Side-chain replacements in a nanobody designed against a DUF503 protein

The target is a bacterial DUF503 domain-containing protein.

Target sequence: MVVGVLKLRFRLFGVASLKEKRKVVKGIIGRIQTHFQAAAAETDLNDLHQSAEVGVTIVGNDARLINSRLDKIVDAVEAWGLAVITESEMEIIHL

Starting nanobody, numbered sequentially along its chain: QLQLVESGGGLVQAGGSMRLSCAASGTVYYSGRGWHRQAPGKQRELVAKIFRRITDYDDSVKGRFTISRDNTKNTVYLQMNSLKVEDTAVYYCAAGRTRDGDFDYWGQGTQVTVSS

Predicted complex (target, then binder):
Amino acid sequence: MVVGVLKLRFRLFGVASLKEKRKVVKGIIGRIQTHFQAAAAETDLNDLHQSAEVGVTIVGNDARLINSRLDKIVDAVEAWGLAVITESEMEIIHL
Amino acid sequence: QLQLVESGGGLVQAGGSMRLSCAASGTVYYSGRGWHRQAPGKQRELVAKIFRRITDYDDSVKGRFTISRDNTKNTVYLQMNSLKVEDTAVYYCAAGRTRDGDFDYWGQGTQVTVSS
């Protein structure tokens, strides 16, 4: 069993409140879930209105395919332009 | 912990080409990777960096050096063409999570010597 984990951090420009930030972050998470059928959630920085951390996971049996799918997720998030990616890391875990 | 191992260095004549490799051992794939170099008596300087697909180069190497990555091997490359004697240095690969090139992990270095 292979698990892919992606951790993204964002800067949100022009966001003045936690309510406004949560709308942006929910939009990113929802698009990831819909377009890639991946698990996604806000995983840190919850109390900061101009920063967010989103975690993404996928499961499969092919590490190269999982790597490719997570890479495509990051490309899509970048292209949607809803926030600026400031940090990105991926882990591939064999269980 | 992430361990970085450089390979591919050595002696080359001016005008020649060389490809450096940097393999990362471990399960973590950082989107930020880079190459720095240090000539004797000089400070370590950035040569090239890559964050995802976005590359940036020192002006002294633009058009001659190319950074690339193979995430399936957790490996980064530096293709060095049209080498000059002033490119002689120890080359260090680096890895980090940030877009800005703030690297947390460093290799031990590989010597590149360009002879005239």

All structures and effects on binding described here are predicted by computation, and none has been measured.

The starting nanobody serves as the first working design. Its first mutant, p.Arg97Val, replaces a CDR3 arginine that rests on target Glu87, forms a salt bridge with Glu89, shares a backbone hydrogen bond with Ser88 and lies near the like-charged Lys7. The replacement is predicted to be harmful. No reliable complex emerges, so the cause is uncertain, though branched valine may suit the loop's shape poorly.

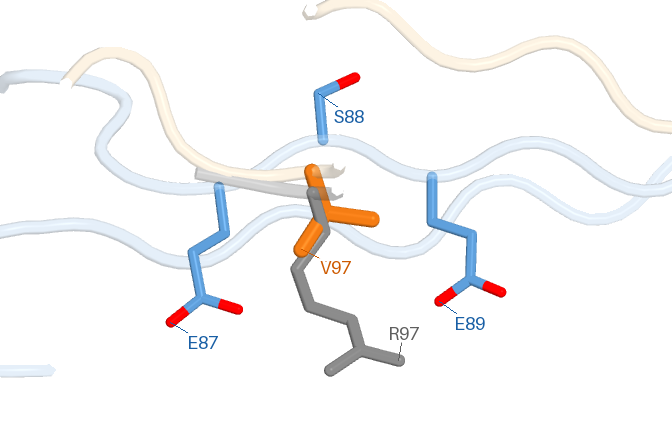
The p.Arg97Val site, with the old side chain in gray, the new one in orange, and target Glu87, Ser88 and Glu89 in blue. Here and below, any dashes link polar atoms that lie close in one sampled model; the text follows the consensus of the predictions, so the two can differ.

In CDR1, p.Ser31Thr adds a methyl group to a serine that sits against target Ser88 and hydrogen-bonds to it, both between backbones and through a side chain. This mutant ranks lower. It cannot be placed on the target with confidence, which suggests little spare room here.

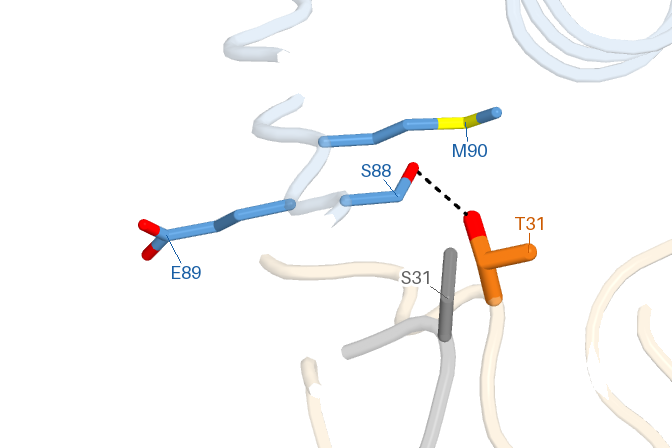
The p.Ser31Thr site beside target Ser88, Glu89 and Met90.

The CDR2 replacement p.Arg52His faces the target's helix, where the arginine touches Val74, forms salt bridges with Asp71 and Asp75, and hydrogen-bonds to the Asp71 backbone. It is predicted to be helpful and enters the working design. Histidine keeps the Val74 contact and hydrogen-bonds to Asp75, against which binder Arg53 now settles. A compact fit may matter more than charge at position 52.

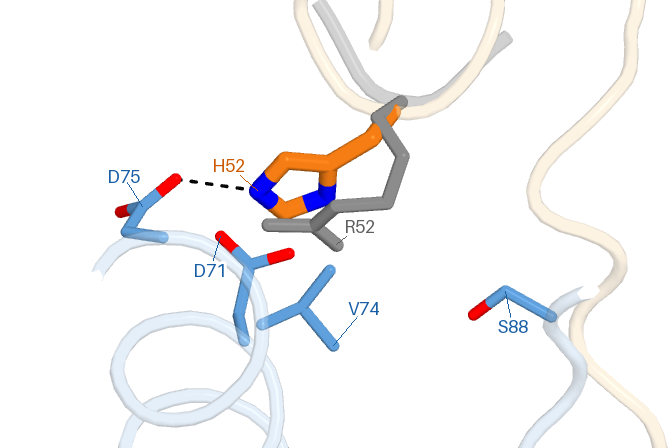
The p.Arg52His site with target Asp71, Val74, Asp75 and Ser88.

Binder Thr98, in CDR3, leans on target Glu87, and p.Thr98Tyr gives it an aromatic ring. The mutant ranks below the working design. Tyrosine still meets Glu87, and binder Arg99 gains contact with target Val84, so the contacts do not explain the decline.

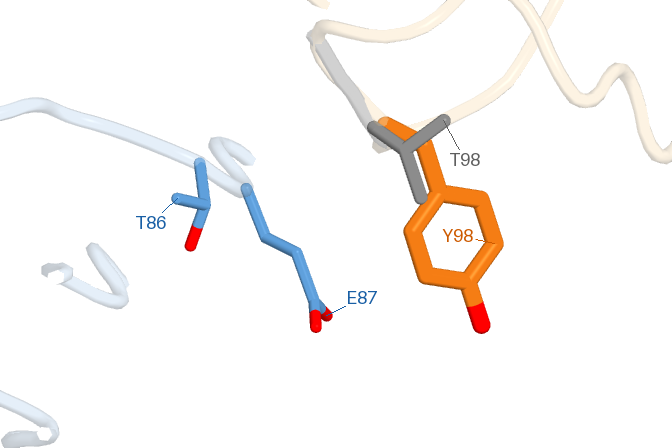
The p.Thr98Tyr site near target Thr86 and Glu87.

Next along CDR3, p.Arg99Ile removes an arginine that, in the working design, forms a salt bridge with target Glu78, hydrogen-bonds to the backbones of Ile85 and Thr86, and lies against Thr86. The change is predicted to be severely damaging. No dependable binding arrangement remains, plausibly because a hydrocarbon side chain offers neither charge nor hydrogen-bond donors.

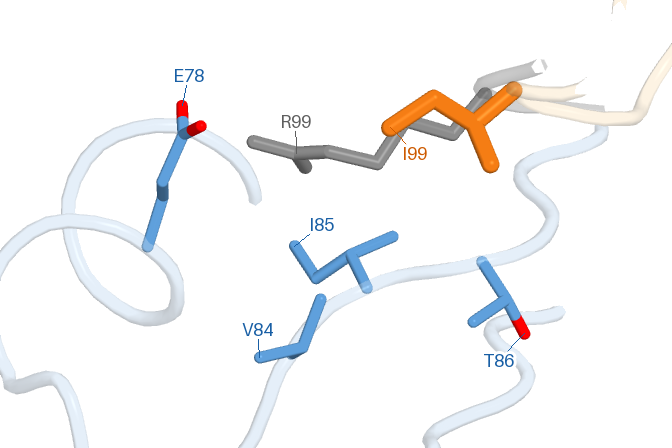
The p.Arg99Ile site with target Glu78, Val84, Ile85 and Thr86.

With p.Arg53Ser, CDR2 gives up an arginine that pairs with the negative charges of target Asp71 and Asp75. This is predicted to be harmful. Serine makes no lasting contact with the target, probably being too short, as well as uncharged, to engage the acidic helix.

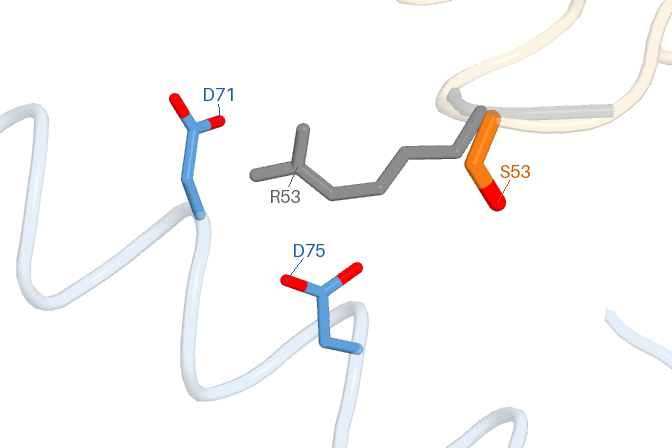
The p.Arg53Ser site opposite target Asp71 and Asp75.

A double mutant combines p.His52Arg, at the histidine touching target Val74 and Asp75, with p.Arg99Glu, at the arginine engaging target Glu78, Ile85 and Thr86. It ranks far lower and yields no trustworthy complex. The new glutamate may be repelled by Glu78, but a helpful replacement is also reversed, and the effects cannot be separated.

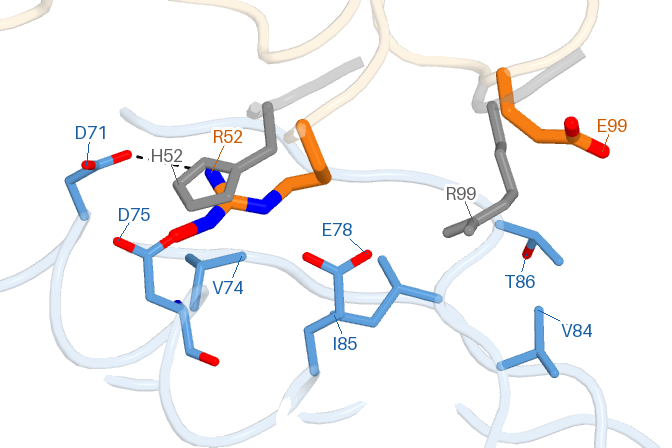
The p.His52Arg and p.Arg99Glu sites with target Asp71, Val74, Asp75, Glu78 and Val84 to Thr86.

The pair p.Arg53His and p.Arg99Leu exchanges the arginine facing target Asp71 and Asp75 along with the one facing target Glu78. Together they are predicted to be very harmful. The nanobody's placement becomes uncertain, perhaps because both loops lose positive charge opposite an acidic surface.

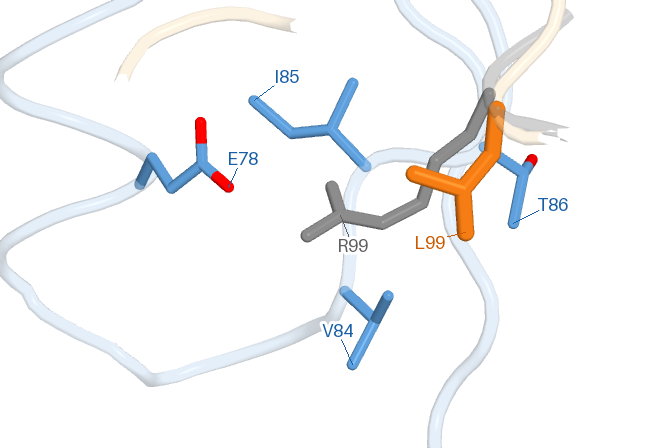
The p.Arg99Leu site with target Glu78, Val84, Ile85 and Thr86.

In p.His52Ile, a nonpolar side chain replaces the histidine that touches target Val74 and hydrogen-bonds to Asp75. It is predicted to be tolerated, ranking about level, and the working design keeps His52. Isoleucine contacts target Val74, Glu78 and Ile85, while other contacts shift: binder Val28 reaches target Glu89, for example, and binder Thr27 leaves target Glu91. Broader packing may offset the lost hydrogen bonds.

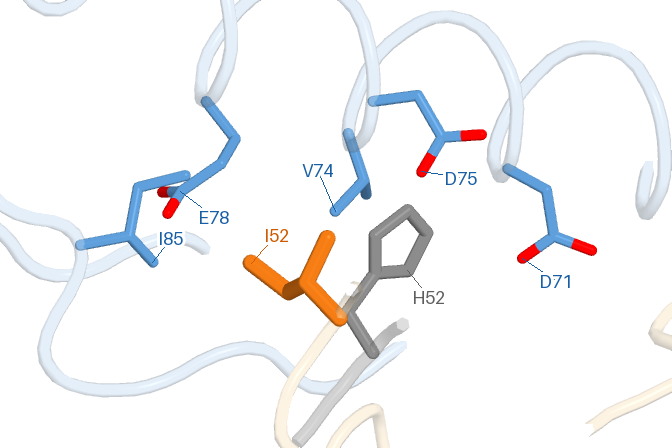
The p.His52Ile site among target Asp71, Val74, Asp75, Glu78 and Ile85.

The replacement p.Arg99Tyr puts a ring with a hydroxyl group where arginine links target Glu78 to the Ile85 backbone. The mutant ranks much lower, and its complex is poorly defined. Bulk and a neutral hydrogen-bond donor seem unable to substitute for arginine's charged tip.

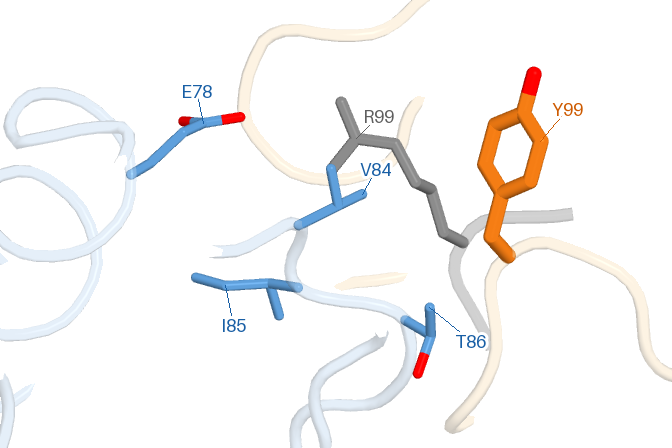
The p.Arg99Tyr site with target Glu78, Val84, Ile85 and Thr86.

Positive charge is conserved in p.Arg99Lys, at the same arginine contacting target Glu78, Ile85 and Thr86. This replacement is predicted to be strongly damaging. No convincing complex is obtained, implying that charge is insufficient. Arginine's flat guanidinium group can donate hydrogen bonds across a wider span than lysine's amine, which may let it reach Glu78 and the strand together.

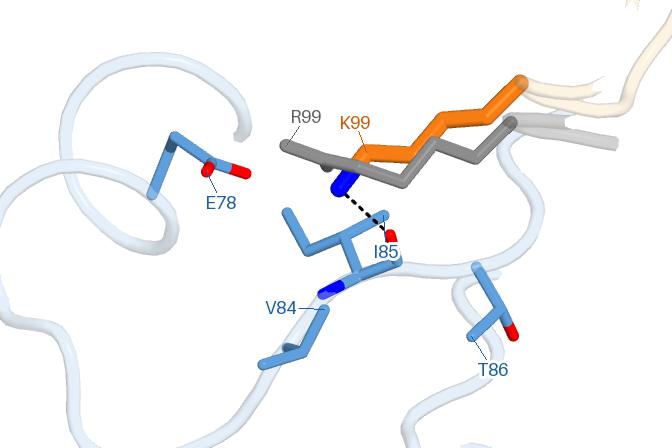
The p.Arg99Lys site with target Glu78, Val84, Ile85 and Thr86.

Neutral amides arrive with p.His52Asn and p.Arg99Asn, replacing the histidine at target Val74 and Asp75 and the arginine at target Glu78, Ile85 and Thr86. The mutant ranks far lower, with no settled position on the target. Losing Arg99 could account for this, leaving the effect of binder Asn52 unknown.

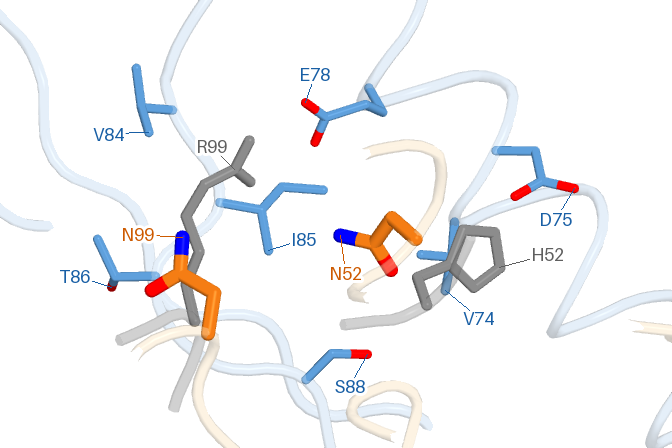
The p.His52Asn and p.Arg99Asn sites with target Val74, Asp75, Glu78, Val84 to Thr86, and Ser88.

The mutant p.Arg97Pro alters the arginine that contacts target Glu87, Ser88 and Glu89 and sits close to Lys7. It is predicted to be advantageous and becomes the working design, carrying His52 with it. Proline retains only the backbone hydrogen bond with Ser88, which its carbonyl can accept. Its ring may hold CDR3 in a suitable shape. Relief of repulsion from Lys7 is unlikely to be the whole reason, since valine also removes the charge.

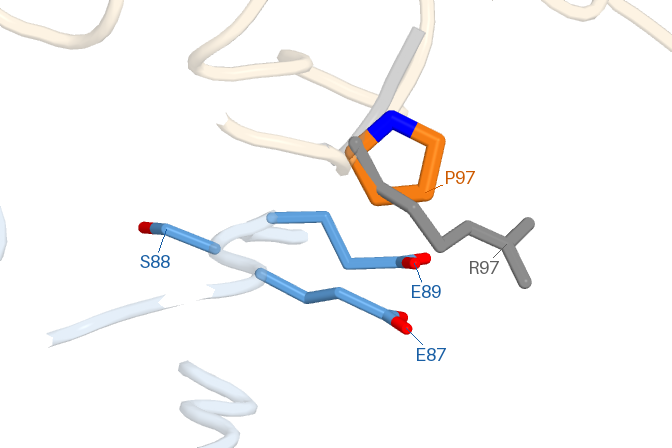
The p.Arg97Pro site beside target Glu87, Ser88 and Glu89.

Another mutant joins p.Thr55Pro, at a CDR2 residue without persistent target contact, to p.Thr98Ser, at the threonine resting on target Glu87. It ranks higher, and both replacements are carried forward. Binder Pro55 stays clear of the target, Ser98 only grazes target Thr86 and Glu87, and binder Pro97 now lies against Glu87. A stiffer CDR2 or a better-seated CDR3 could be responsible, but neither replacement is tested alone.

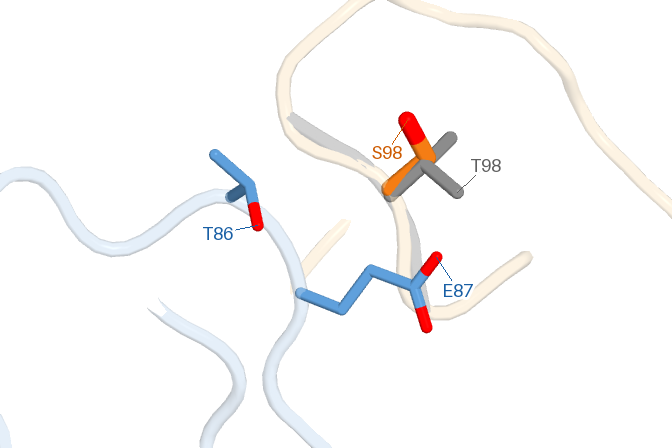
The p.Thr98Ser site near target Thr86 and Glu87.

With p.Ser31Arg, a long cationic side chain replaces the serine hydrogen-bonded to target Ser88. The change is predicted to be highly damaging. Arginine keeps the backbone bond and gains a salt bridge with target Asp71, but the side-chain hydrogen bond to Ser88 disappears, as does a contact that binder His52 makes with Asp71 in the working design. As with threonine, crowding is a plausible cause.

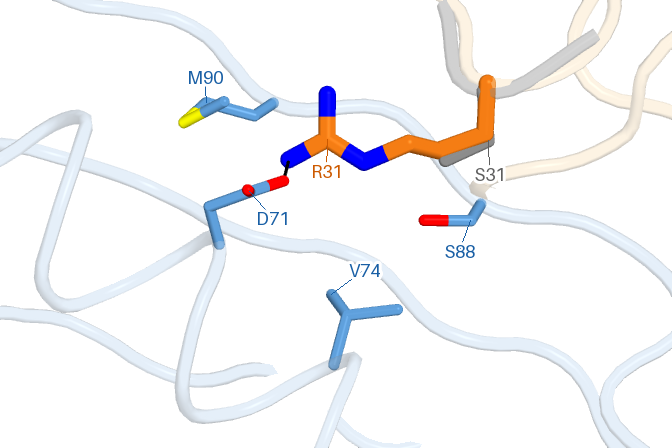
The p.Ser31Arg site among target Asp71, Val74, Ser88 and Met90.

The combination of p.Arg53Tyr and p.Arg99Lys changes the arginine paired with target Asp71 and Asp75 and the one paired with target Glu78. It ranks far below the working design. Tyrosine touches and hydrogen-bonds to Asp71, lysine keeps just the backbone bond with target Thr86, and binder His52 loses contact with Asp71. The missing salt bridges probably matter, although each replacement's share is unclear.

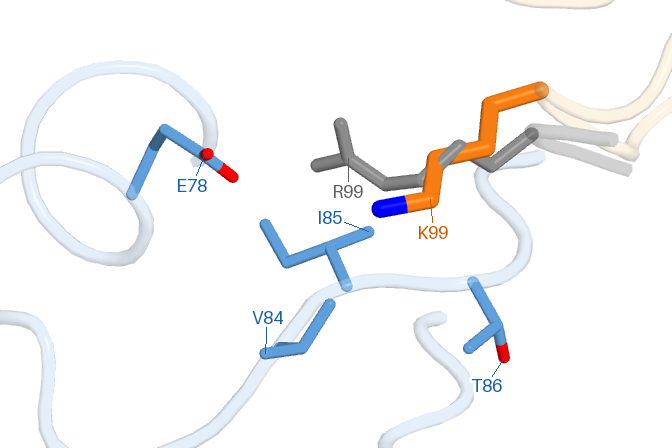
The double mutant's p.Arg99Lys site with target Glu78, Val84, Ile85 and Thr86.

One mutant carries both p.Tyr29Pro and p.Phe51Leu. The CDR1 tyrosine lies on target Met90 and Ile92 and shares a backbone hydrogen bond with Met90, while the CDR2 phenylalanine covers target Ile85, Glu87 and Ser88. The pair is predicted to be very harmful and gives no reliable complex. Proline lacks the backbone NH used in strand pairing and leucine offers less surface, so either could contribute.

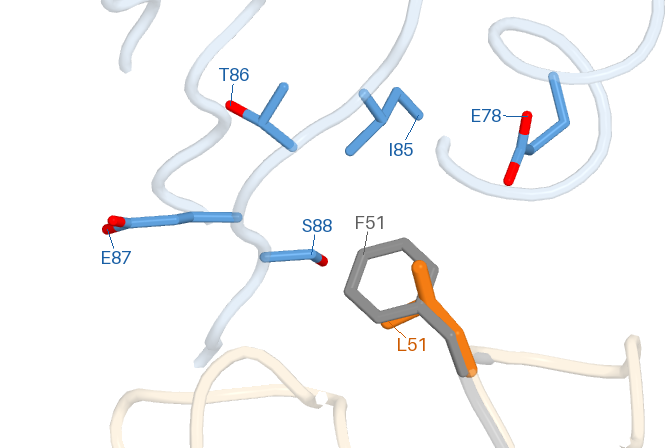
The p.Phe51Leu site, overlaid on the earlier design's pose, with target Glu78 and Ile85 to Ser88.

The replacement p.Phe51Tyr adds a hydroxyl to the ring covering target Ile85, Glu87 and Ser88. This mutant ranks much lower. Tyrosine stays on Ile85 and hydrogen-bonds to the Ser88 backbone, but no longer fits against Glu87 and Ser88. The new bond may not repay the disturbed packing and the cost of taking a hydroxyl out of water.

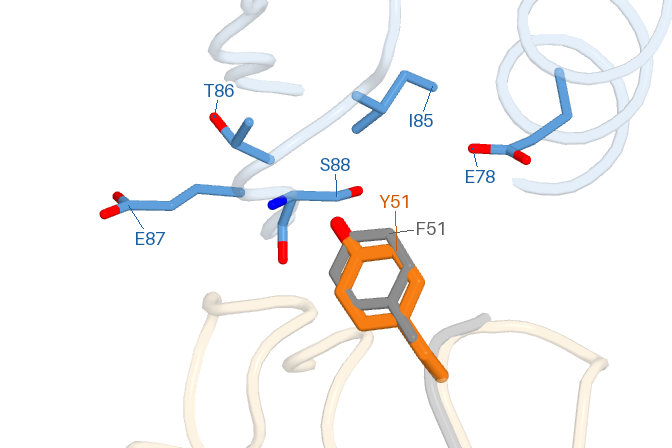
The p.Phe51Tyr site with target Glu78 and Ile85 to Ser88.

In p.Ser98Lys, lysine replaces the serine that brushes target Thr86 and Glu87. It is predicted to be harmless but brings no clear gain, so Ser98 stays. Lysine rests on Glu87 without forming a salt bridge, while binder Pro97 loses its contact there, apparently an even trade.

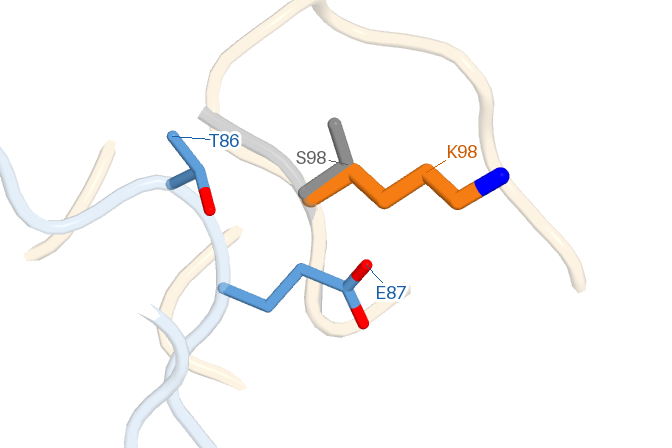
The p.Ser98Lys site near target Thr86 and Glu87.

The best design carries p.Arg52His, p.Thr55Pro, p.Arg97Pro and p.Thr98Ser. It ranks far higher than the starting nanobody, and its interface is predicted with confidence.

Its sequence is: QLQLVESGGGLVQAGGSMRLSCAASGTVYYSGRGWHRQAPGKQRELVAKIFHRIPDYDDSVKGRFTISRDNTKNTVYLQMNSLKVEDTAVYYCAAGPSRDGDFDYWGQGTQVTVSS

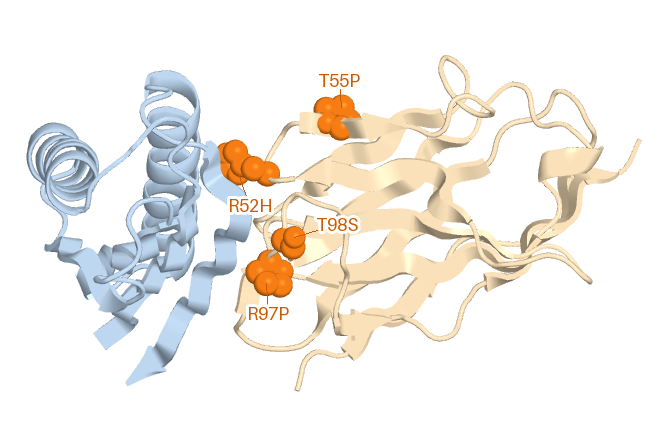
The whole final complex, with the target in pale blue, the binder in pale orange and the side chains that differ from the start as orange spheres.

Against this target, the predictions favor a binder that follows the strand from Ile85 to Ile92 with backbone hydrogen bonds, made by binder positions 27, 29, 31, 97 and 99, while meeting the acidic helix with arginines. Binder Arg99 links target Glu78 to the strand, and no substitute tried, even lysine, comes close. Binder Arg53 complements target Asp71 and Asp75. Elsewhere in the binder, the predictions favor a small serine at 31, a nonpolar phenylalanine ring at 51, histidine or isoleucine over arginine at 52, and proline at 97. Pro55 and Ser98 are favored as a pair, with lysine also tolerated at 98.

The predictions argue against enlarging Ser31, replacing Arg99, shortening Arg53 to serine, placing valine at 97, putting tyrosine at 51 or 98, and combining Pro29 with Leu51. They also show that a salt bridge is no guarantee of a better design: arginine forms one at binder positions 31, 52 and 97, yet a smaller residue ranks higher at each.